# Designing a minibinder against the TonB C-terminal domain

A protein surface made of a helix beside a β-strand poses two chemical problems. The strand's edge offers backbone groups that need hydrogen-bond partners in register, while the neighbouring side chains present a mixture of greasy and polar shapes to be covered. Here that surface belonged to the C-terminal region of TonB from Paenimyroides, and the binder was an 83-residue miniprotein.

Target sequence: MKKLILIILCVFCFKAANAQDKVFKNNEVAVIAEPYEGIALFYQTVAKQINVVNPAKLPAEKVDFRVFFVVEKDGSFSDFNVEGISFGYAENVISTLKQMPKWKPAVYNNENVRSQMVFPVTLIDSKAKK

Starting binder: NSDPDEVEKYEVNLELPDGSKILRVFVFKQKGKYSIVYEVEKKYPGSPDGLGPIEIEFIDDPEEWQRLKEKYKKEAEEARRNQ

Predicted complex (target, then binder):
């Protein structure tokens, strides 16, 4: 009896996880996930955080990285990943996302869905742009 | 005294030599630090539309920052008149 109940619970968990796990690409959804207060405020908030921590000189002429994350059905964020060498600045972007209100989730067939986001960021020192 | 923070947004439509476009420019003055944030319409390979790349330019010289702010303010005014 108890072992059968445990097996049934495990099977139920697998089914629930599969129904929950699909991550949509933005070209698959009817409405792309976005900040409730708008993308401009998101960029401003990220830039404000990075500007506060900016050293006197960047560690390279150009810092170029991408932050990948999932916007969940409830608008929360998960599955953070970083591509490129960020010298710690990607952590500032991730911290900003964690401090912001949840986003509007993506919509497919009138339902909120999980979606994959990518946020490319480039930092340049004006003296290096000569 | 404190030097008050300043944040302004300019809606522009500027093409760069590589064919990308600057959509918006944000100018930042915060606690003696100056920067300009460019929202660029440039597709990242494999990235969906909707969240474009940003470039953040850190500027040492307050006079250069002020000059660029006035430049993008004028660009935004021209873009509004032409559309």
């Amino acid at each position: 009896m108890k072992k059968l109940i445990l097996i049934i619970l495990c099977v139920f968990c697998f089914k629930a996880a599969n129904a929950q796990d699909k991550v949509f690409k933005n070209n698959e959804v009817a409405v792309i996930a976005e900040p409730y207060e708008g993308i401009a405020l998101f960029y401003q908030t990220v830039a404000k955080q990075i500007n506060v921590v900016n050293p006197a000189k960047l560690p390279a002429e150009k810092v170029d990285f991408r932050v990948f994350f999932v916007v969940e059905k409830d608008g929360s964020f998960s599955d953070f990943n970083v591509e490129g060498i960020s010298f710690g600045y990607a952590e500032n972007v991730i911290s900003t996302l964690k401090q912001m209100p949840k986003w509007k989730p993506a919509v497919y067939n009138n339902e909120n869905v999980r979606s994959q986001m990518v946020f490319p960021v480039t930092l340049i020192d004006s003296k290096a742009k000569k | 005294n404190s030097d008050p923070d300043e944040v302004e947004k300019y809606e522009v439509n500027l093409e760069l030599p590589d064919g990308s476009k600057i959509l918006r420019v944000f100018v930042f003055k915060q606690k003696g630090k100056y920067s300009i944030v460019y929202e660029v319409e440039k597709k990242y390979p494999g990235s969906p539309d909707g969240l474009g790349p940003i470039e953040i330019e850190f500027i040492d010289d307050p006079e250069e920052w002020q000059r660029l702010k006035e430049k993008y303010k004028k660009e935004a005014e021209e873009a509004r008149r032409n559309q």

All structures and outcomes below were predicted by computation, and none was measured in an experiment. Each trial mutated the best binder so far, called the parent sequence, and was compared with it. Mutated residues always belong to the binder, and the residues they contact belong to the target.

## 1. K9E, F58V and I59S

Binder Lys9 grazed Ala40, and Ile59 rested on Ser126. Phe58, in the fifth strand, packed against target Ile50, Asn54, Leu58 and Leu123. The modelled interface deteriorated, and the mutations were dropped. Glu9 remained peripheral and Ser59 hydrogen-bonded to Ser126. Val58 kept its backbone bonds but packed only on Asn54, so lost hydrophobic coverage was the likeliest cause.

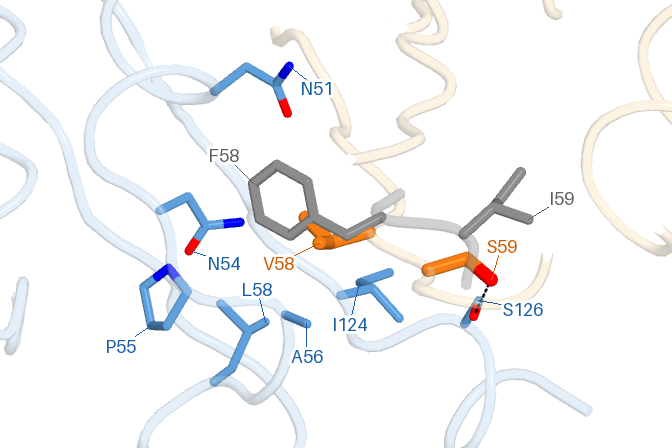
F58V and I59S near target Asn54, Leu58 and Ser126, with old side chains gray, new ones orange and target residues blue. Only one of the repeated predictions is pictured each time, with dashes for its possible hydrogen bonds; the text goes by what most predictions agree on, which may be fewer bonds.

## 2. K33G and I56L

Binder Lys33 hydrogen-bonded to the backbone of Val52 and Asn54, while Ile56 packed on Ala47, Ile50 and Leu123. The modelled interface held level, so the parent sequence stayed. The pose shifted and Gly33 had no steady contact, but Leu56 kept isoleucine's partners, suggesting that either isomer could serve.

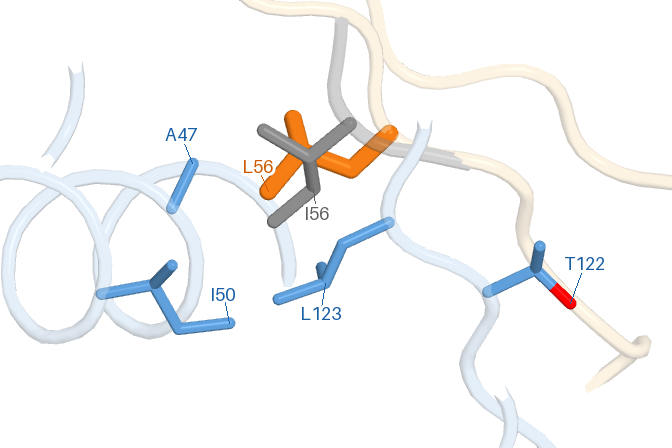
I56L beside target Ala47, Ile50 and Leu123.

## 3. F28I and E55L

Binder Phe28 lay on the helix residues Gln44, Ala47 and Lys48. Glu55 touched Thr122 and Ile124 and formed a salt bridge with Lys129. The modelled interface improved, and both mutations were carried forward. Ile28 retained Ala47 and Lys48, and Leu55 kept the packing without the salt bridge. Binder Val7, Arg24 and Lys33 gained helix contacts. The smaller residue at 28 may have let the sheet settle closer, though neither mutation was tested alone.

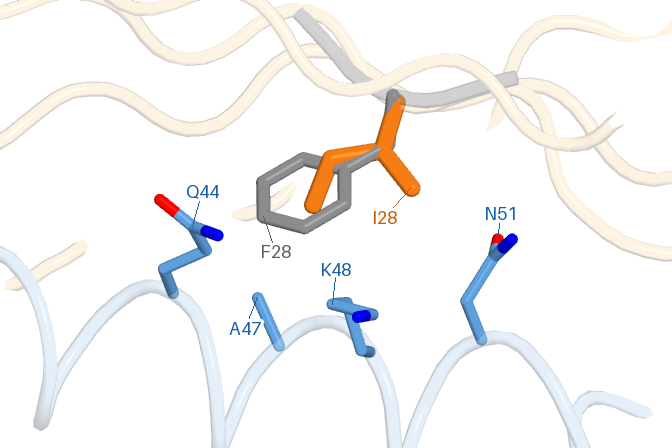
F28I against target Gln44, Ala47 and Lys48.

## 4. R24N and F58Y

Binder Arg24 touched Ala40, and Phe58 covered the patch around target Ile50 and Leu123. Together these mutations made the modelled interface deteriorate and were discarded. Asn24 lost contact, while Tyr58 kept Leu123 but traded its other packing partners for Val52. The added hydroxyl may have suited this greasy patch poorly, although the shortening at 24 could also have mattered.

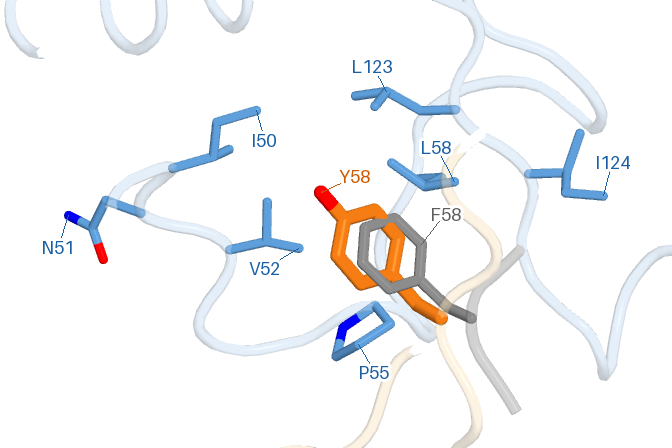
F58Y near target Ile50, Val52, Leu58 and Leu123.

## 5. G52N

Binder Gly52, in the loop before the fifth strand, made a backbone hydrogen bond to Tyr43. This single mutation improved the modelled interface and joined the parent sequence. Asn52 made the same bond, and binder Ile56 gained packing on Ile50. The contacts explained little, but asparagine tolerates many glycine-like backbone angles with less flexibility and may have steadied the loop.

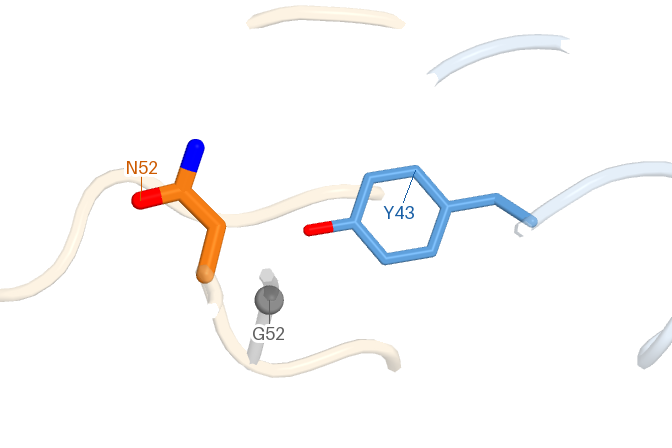
G52N next to target Tyr43.

## 6. P48E, L55E and E57Y

Binder Pro48 brushed Asn26, Asn27 and Val118, and Leu55 packed on Thr122 and Ile124. Glu57 touched Ile124 and paired with Lys129. The modelled interface improved, making this the new parent sequence. Glu48 had no steady partner, the restored Glu55 only skimmed Thr122, and Tyr57 lay on Ile124. Salt bridges to target Lys127 and Lys129 disappeared. An aromatic ring could plausibly cover Ile124 better than glutamate, but the contacts did not clearly account for the gain.

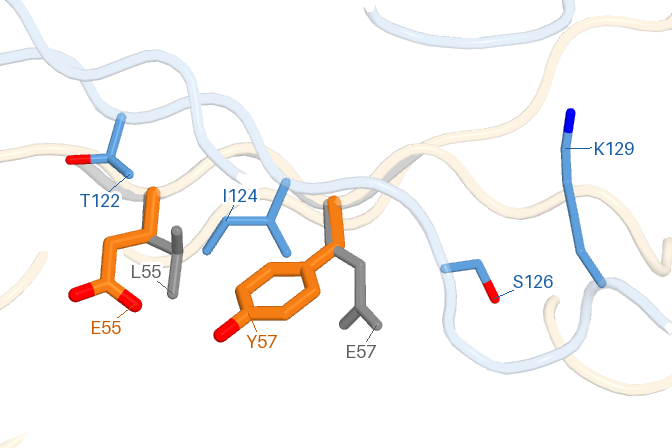
E57Y and L55E near target Thr122, Ile124 and Lys129.

## 7. L51V and I54W

Binder Leu51 reached from its loop into a pocket formed by Ile39, Phe42, Trp103, Met117 and Phe119. Ile54 packed on Tyr43, Phe119 and Val121. A large deterioration of the modelled interface followed, and neither mutation was kept. Val51 reached only Phe119 within the pocket, while Trp54 left Val121 for Val46 and Ala47. Backbone pairing survived, so an underfilled pocket, a bulky ring wedged against the helix, or both were probably responsible.

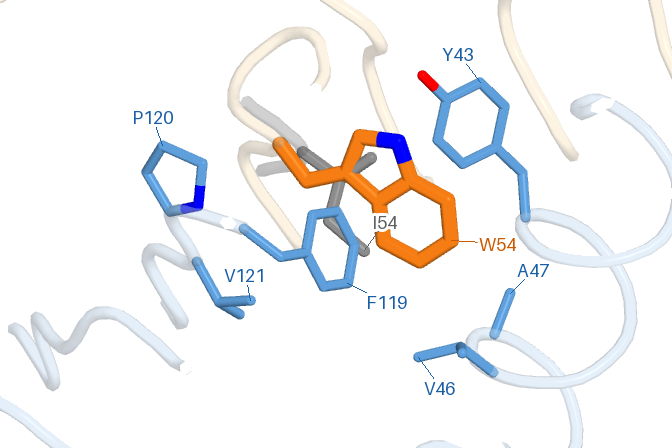
I54W among target Tyr43, Val46, Ala47 and Phe119.

## 8. L51M

Binder Leu51 occupied the same largely aromatic pocket and paired its backbone with Val118. The modelled interface was essentially unchanged, and leucine remained. Met51 lost Ile39, added Tyr43 and Phe69, and kept the other contacts. A flexible hydrophobic chain of similar volume apparently filled the space equally well.

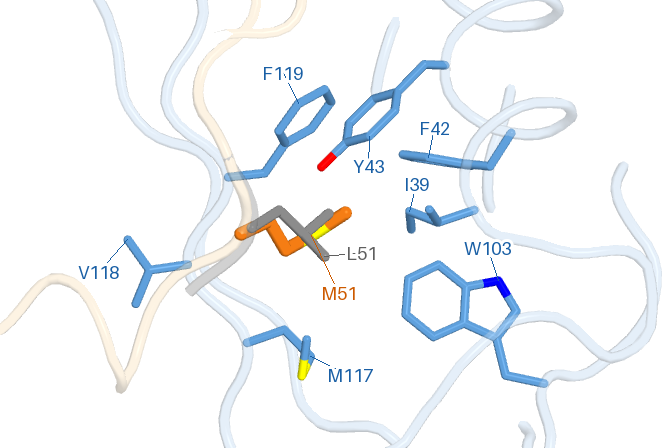
L51M among target Phe42, Trp103, Met117 and Phe119.

## 9. F26L, D49T and L51A

Binder Phe26 covered Ala40, Tyr43 and Gln44. Asp49 touched Lys25 and bonded to the backbones of Asn26 and Val118, and Leu51 filled its pocket. The modelled interface deteriorated, so the parent sequence was retained. Leu26 touched only Gln44, Thr49 lost the Asn26 bond, and Ala51 packed only on Tyr43. New contacts from binder Glu48 apparently could not offset shrinking two hydrophobic side chains.

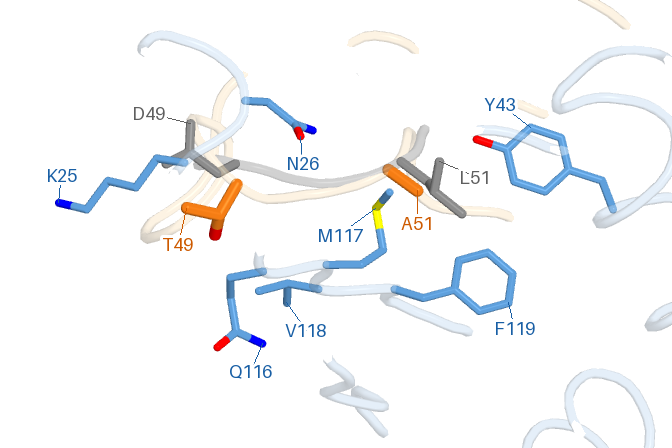
L51A and D49T near target Lys25, Asn26, Tyr43 and Phe119.

## 10. K29R and L51M

Binder Lys29 had no steady partner, whereas Leu51 sat among the pocket residues. No clear change appeared in the modelled interface, and the pair was set aside. Arg29 also stayed clear of the target, and Met51 repeated its contacts from trial 8, again suggesting an even exchange.

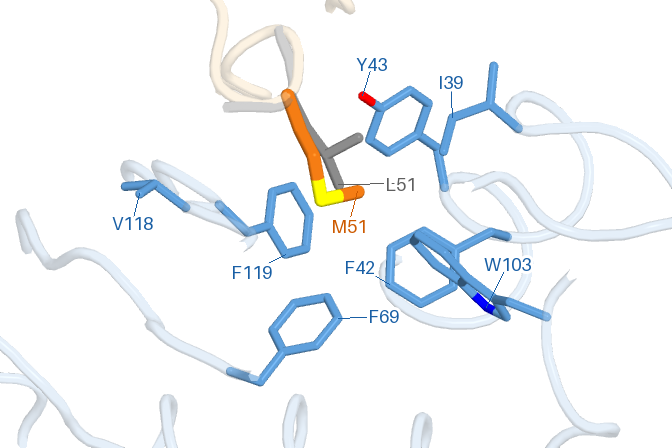
L51M near target Phe42, Phe69, Trp103 and Phe119.

## 11. S35Q and D49L

Binder Ser35 hydrogen-bonded to target Asn51, and Asp49 contacted Lys25, Asn26 and Val118. The modelled interface stayed about the same, as the mutations were neither helpful nor costly together, and they were not adopted. Gln35 packed on Ala47 and Asn51 and bonded to the Ala47 backbone. Leu49 retained Lys25 and a backbone bond to Asn26 but lost Val118. A negative charge at 49 therefore seemed dispensable.

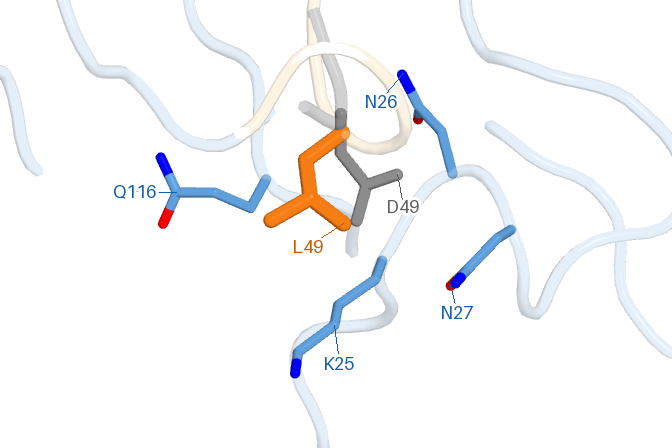
D49L beside target Lys25, Asn26 and Asn27.

## 12. K33R

Binder Lys33 hydrogen-bonded with target Asn51, Val52 and Asn54. Arginine left the modelled interface at a similar level and was not carried forward. Arg33 kept the Asn51 and Asn54 bonds but lost Val52. Both side chains are long, positive donors, which probably made them interchangeable here.

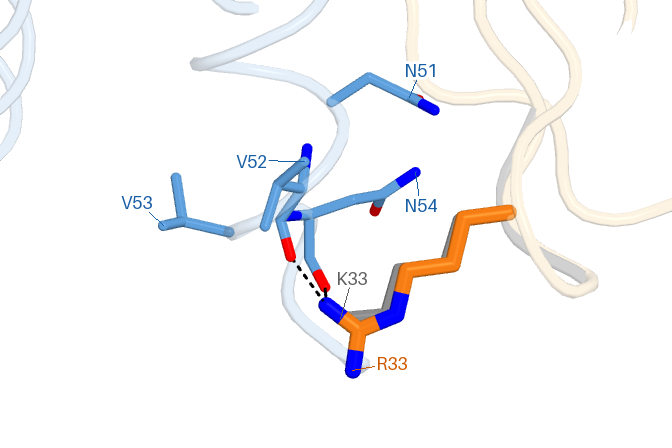
K33R near target Asn51, Val52 and Asn54.

## 13. I56V and Y57D

Binder Ile56 packed on Ile50 and Leu123, and Tyr57 on Ile124. The modelled interface neither improved nor deteriorated appreciably, so the parent sequence stood. Val56 preserved both the packing and the strand pairing. Asp57 left Ile124 and hydrogen-bonded to Ser126, perhaps replacing the ring's contribution with a polar one.

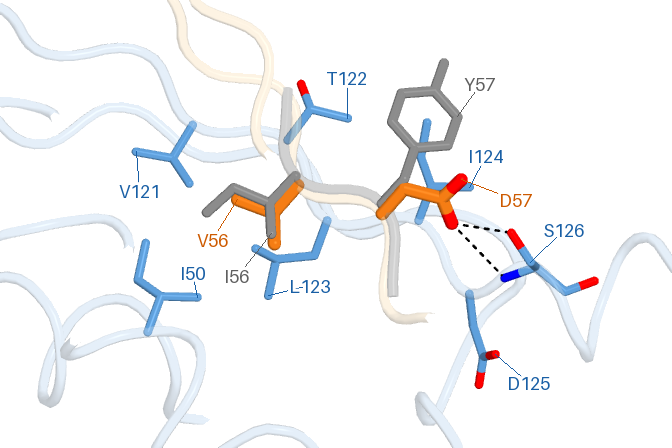
I56V and Y57D near target Ile50, Leu123, Ile124 and Ser126.

## 14. S35M

Binder Ser35, in the fourth strand, made a hydrogen bond to target Asn51. The mutation had little effect on the modelled interface and was not kept. Met35 packed on Ala47 and Asn51 while binder Ile28 lost both contacts. Like glutamine earlier, it seemed to take over surface that was already covered.

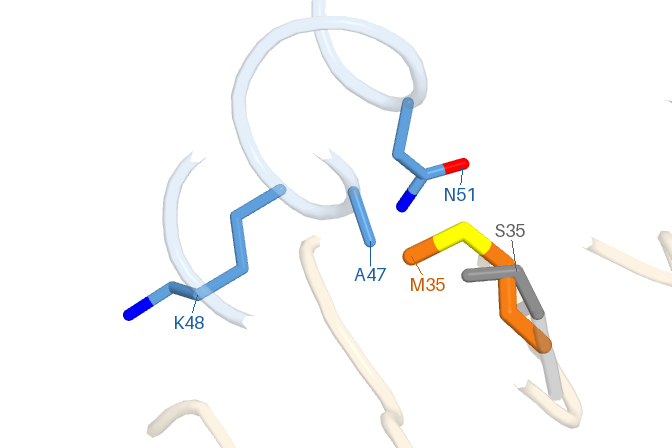
S35M against target Ala47 and Asn51.

## 15. E39F, D49E and N52S

Binder Glu39 packed on Tyr43, Asn52 bonded to it through the backbone, and Asp49 contacted Lys25, Asn26 and Val118. The modelled interface deteriorated sharply, and all three mutations were discarded. Phe39 and Ser52 kept their Tyr43 contacts, while Glu49 retained only a backbone bond to Asn26. Binder Arg24 and Phe26 lost helix contacts. Crowding by the new ring or an altered loop was possible, but the cause remained unresolved. Losing Val118 had been tolerated in trial 11.

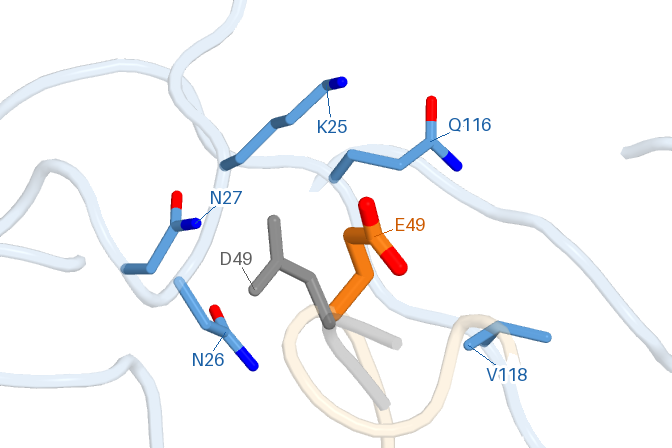
D49E near target Lys25, Asn26 and Val118.

## 16. I56E and F58M

Binder Ile56 and Phe58 both packed on Ile50 and Leu123, with the ring also reaching target Asn54, Pro55 and Leu58. The modelled interface deteriorated, leaving the parent sequence in place. Glu56 packed only on Leu123 and Met58 only on Asn54, although strand pairing persisted. Placing a charge beside this hydrophobic patch while removing its aromatic cover was the probable cost.

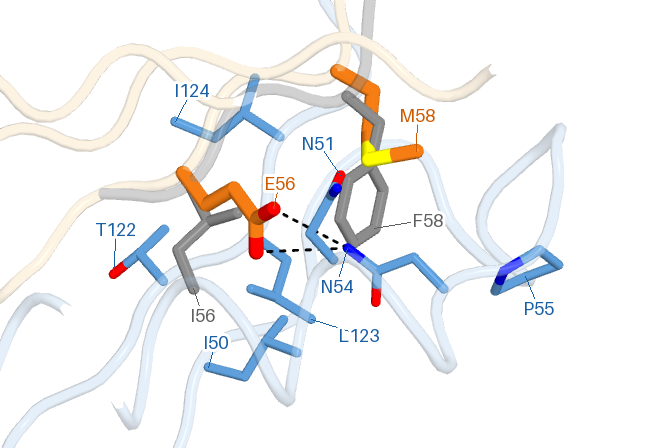
F58M and I56E near target Ile50, Asn54 and Leu123.

## The best design and what the target wants

The best design came from trial 6 and carried F28I, P48E, G52N and E57Y. Its modelled interface was confidently predicted and greatly improved over the start.

Final binder: NSDPDEVEKYEVNLELPDGSKILRVFVIKQKGKYSIVYEVEKKYPGSEDGLNPIEIYFIDDPEEWQRLKEKYKKEAEEARRNQ

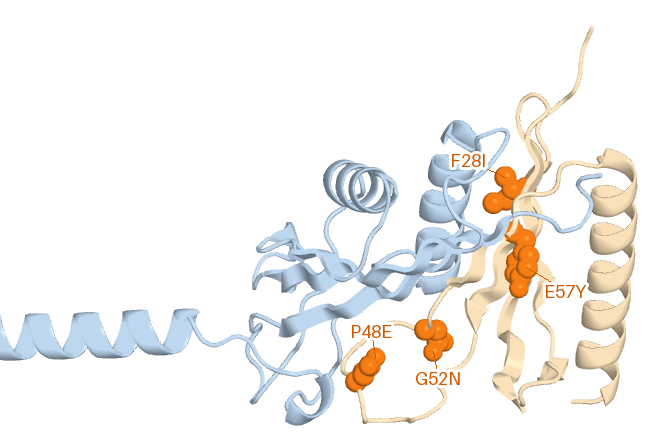
The whole final complex, with the target pale blue, the binder pale orange and side chains that differ from the start as orange spheres.

The predictions favored a binder strand whose positions 54, 56 and 58 paired with target Pro120, Thr122 and Ile124 while presenting hydrophobic side chains. Binder position 54 did well with isoleucine, 56 with isoleucine, leucine or valine, and 58 with phenylalanine. Leucine or methionine at 51 suited the pocket around target Phe42, Trp103 and Phe119. Binder Phe26 and Ile28 covered the helix, and Asn52 was the only mutation to improve the modelled interface on its own.

Binder positions 33, 35 and 57 accepted varied chemistry, and the salt bridges to target Lys127 and Lys129 appeared dispensable. The predictions disfavored designs with a small residue at 51, tryptophan at 54, a charge at 56 or a replacement for Phe58, as well as the combination of E39F, D49E and N52S. Each of these came with other mutations, so individual blame remained an inference.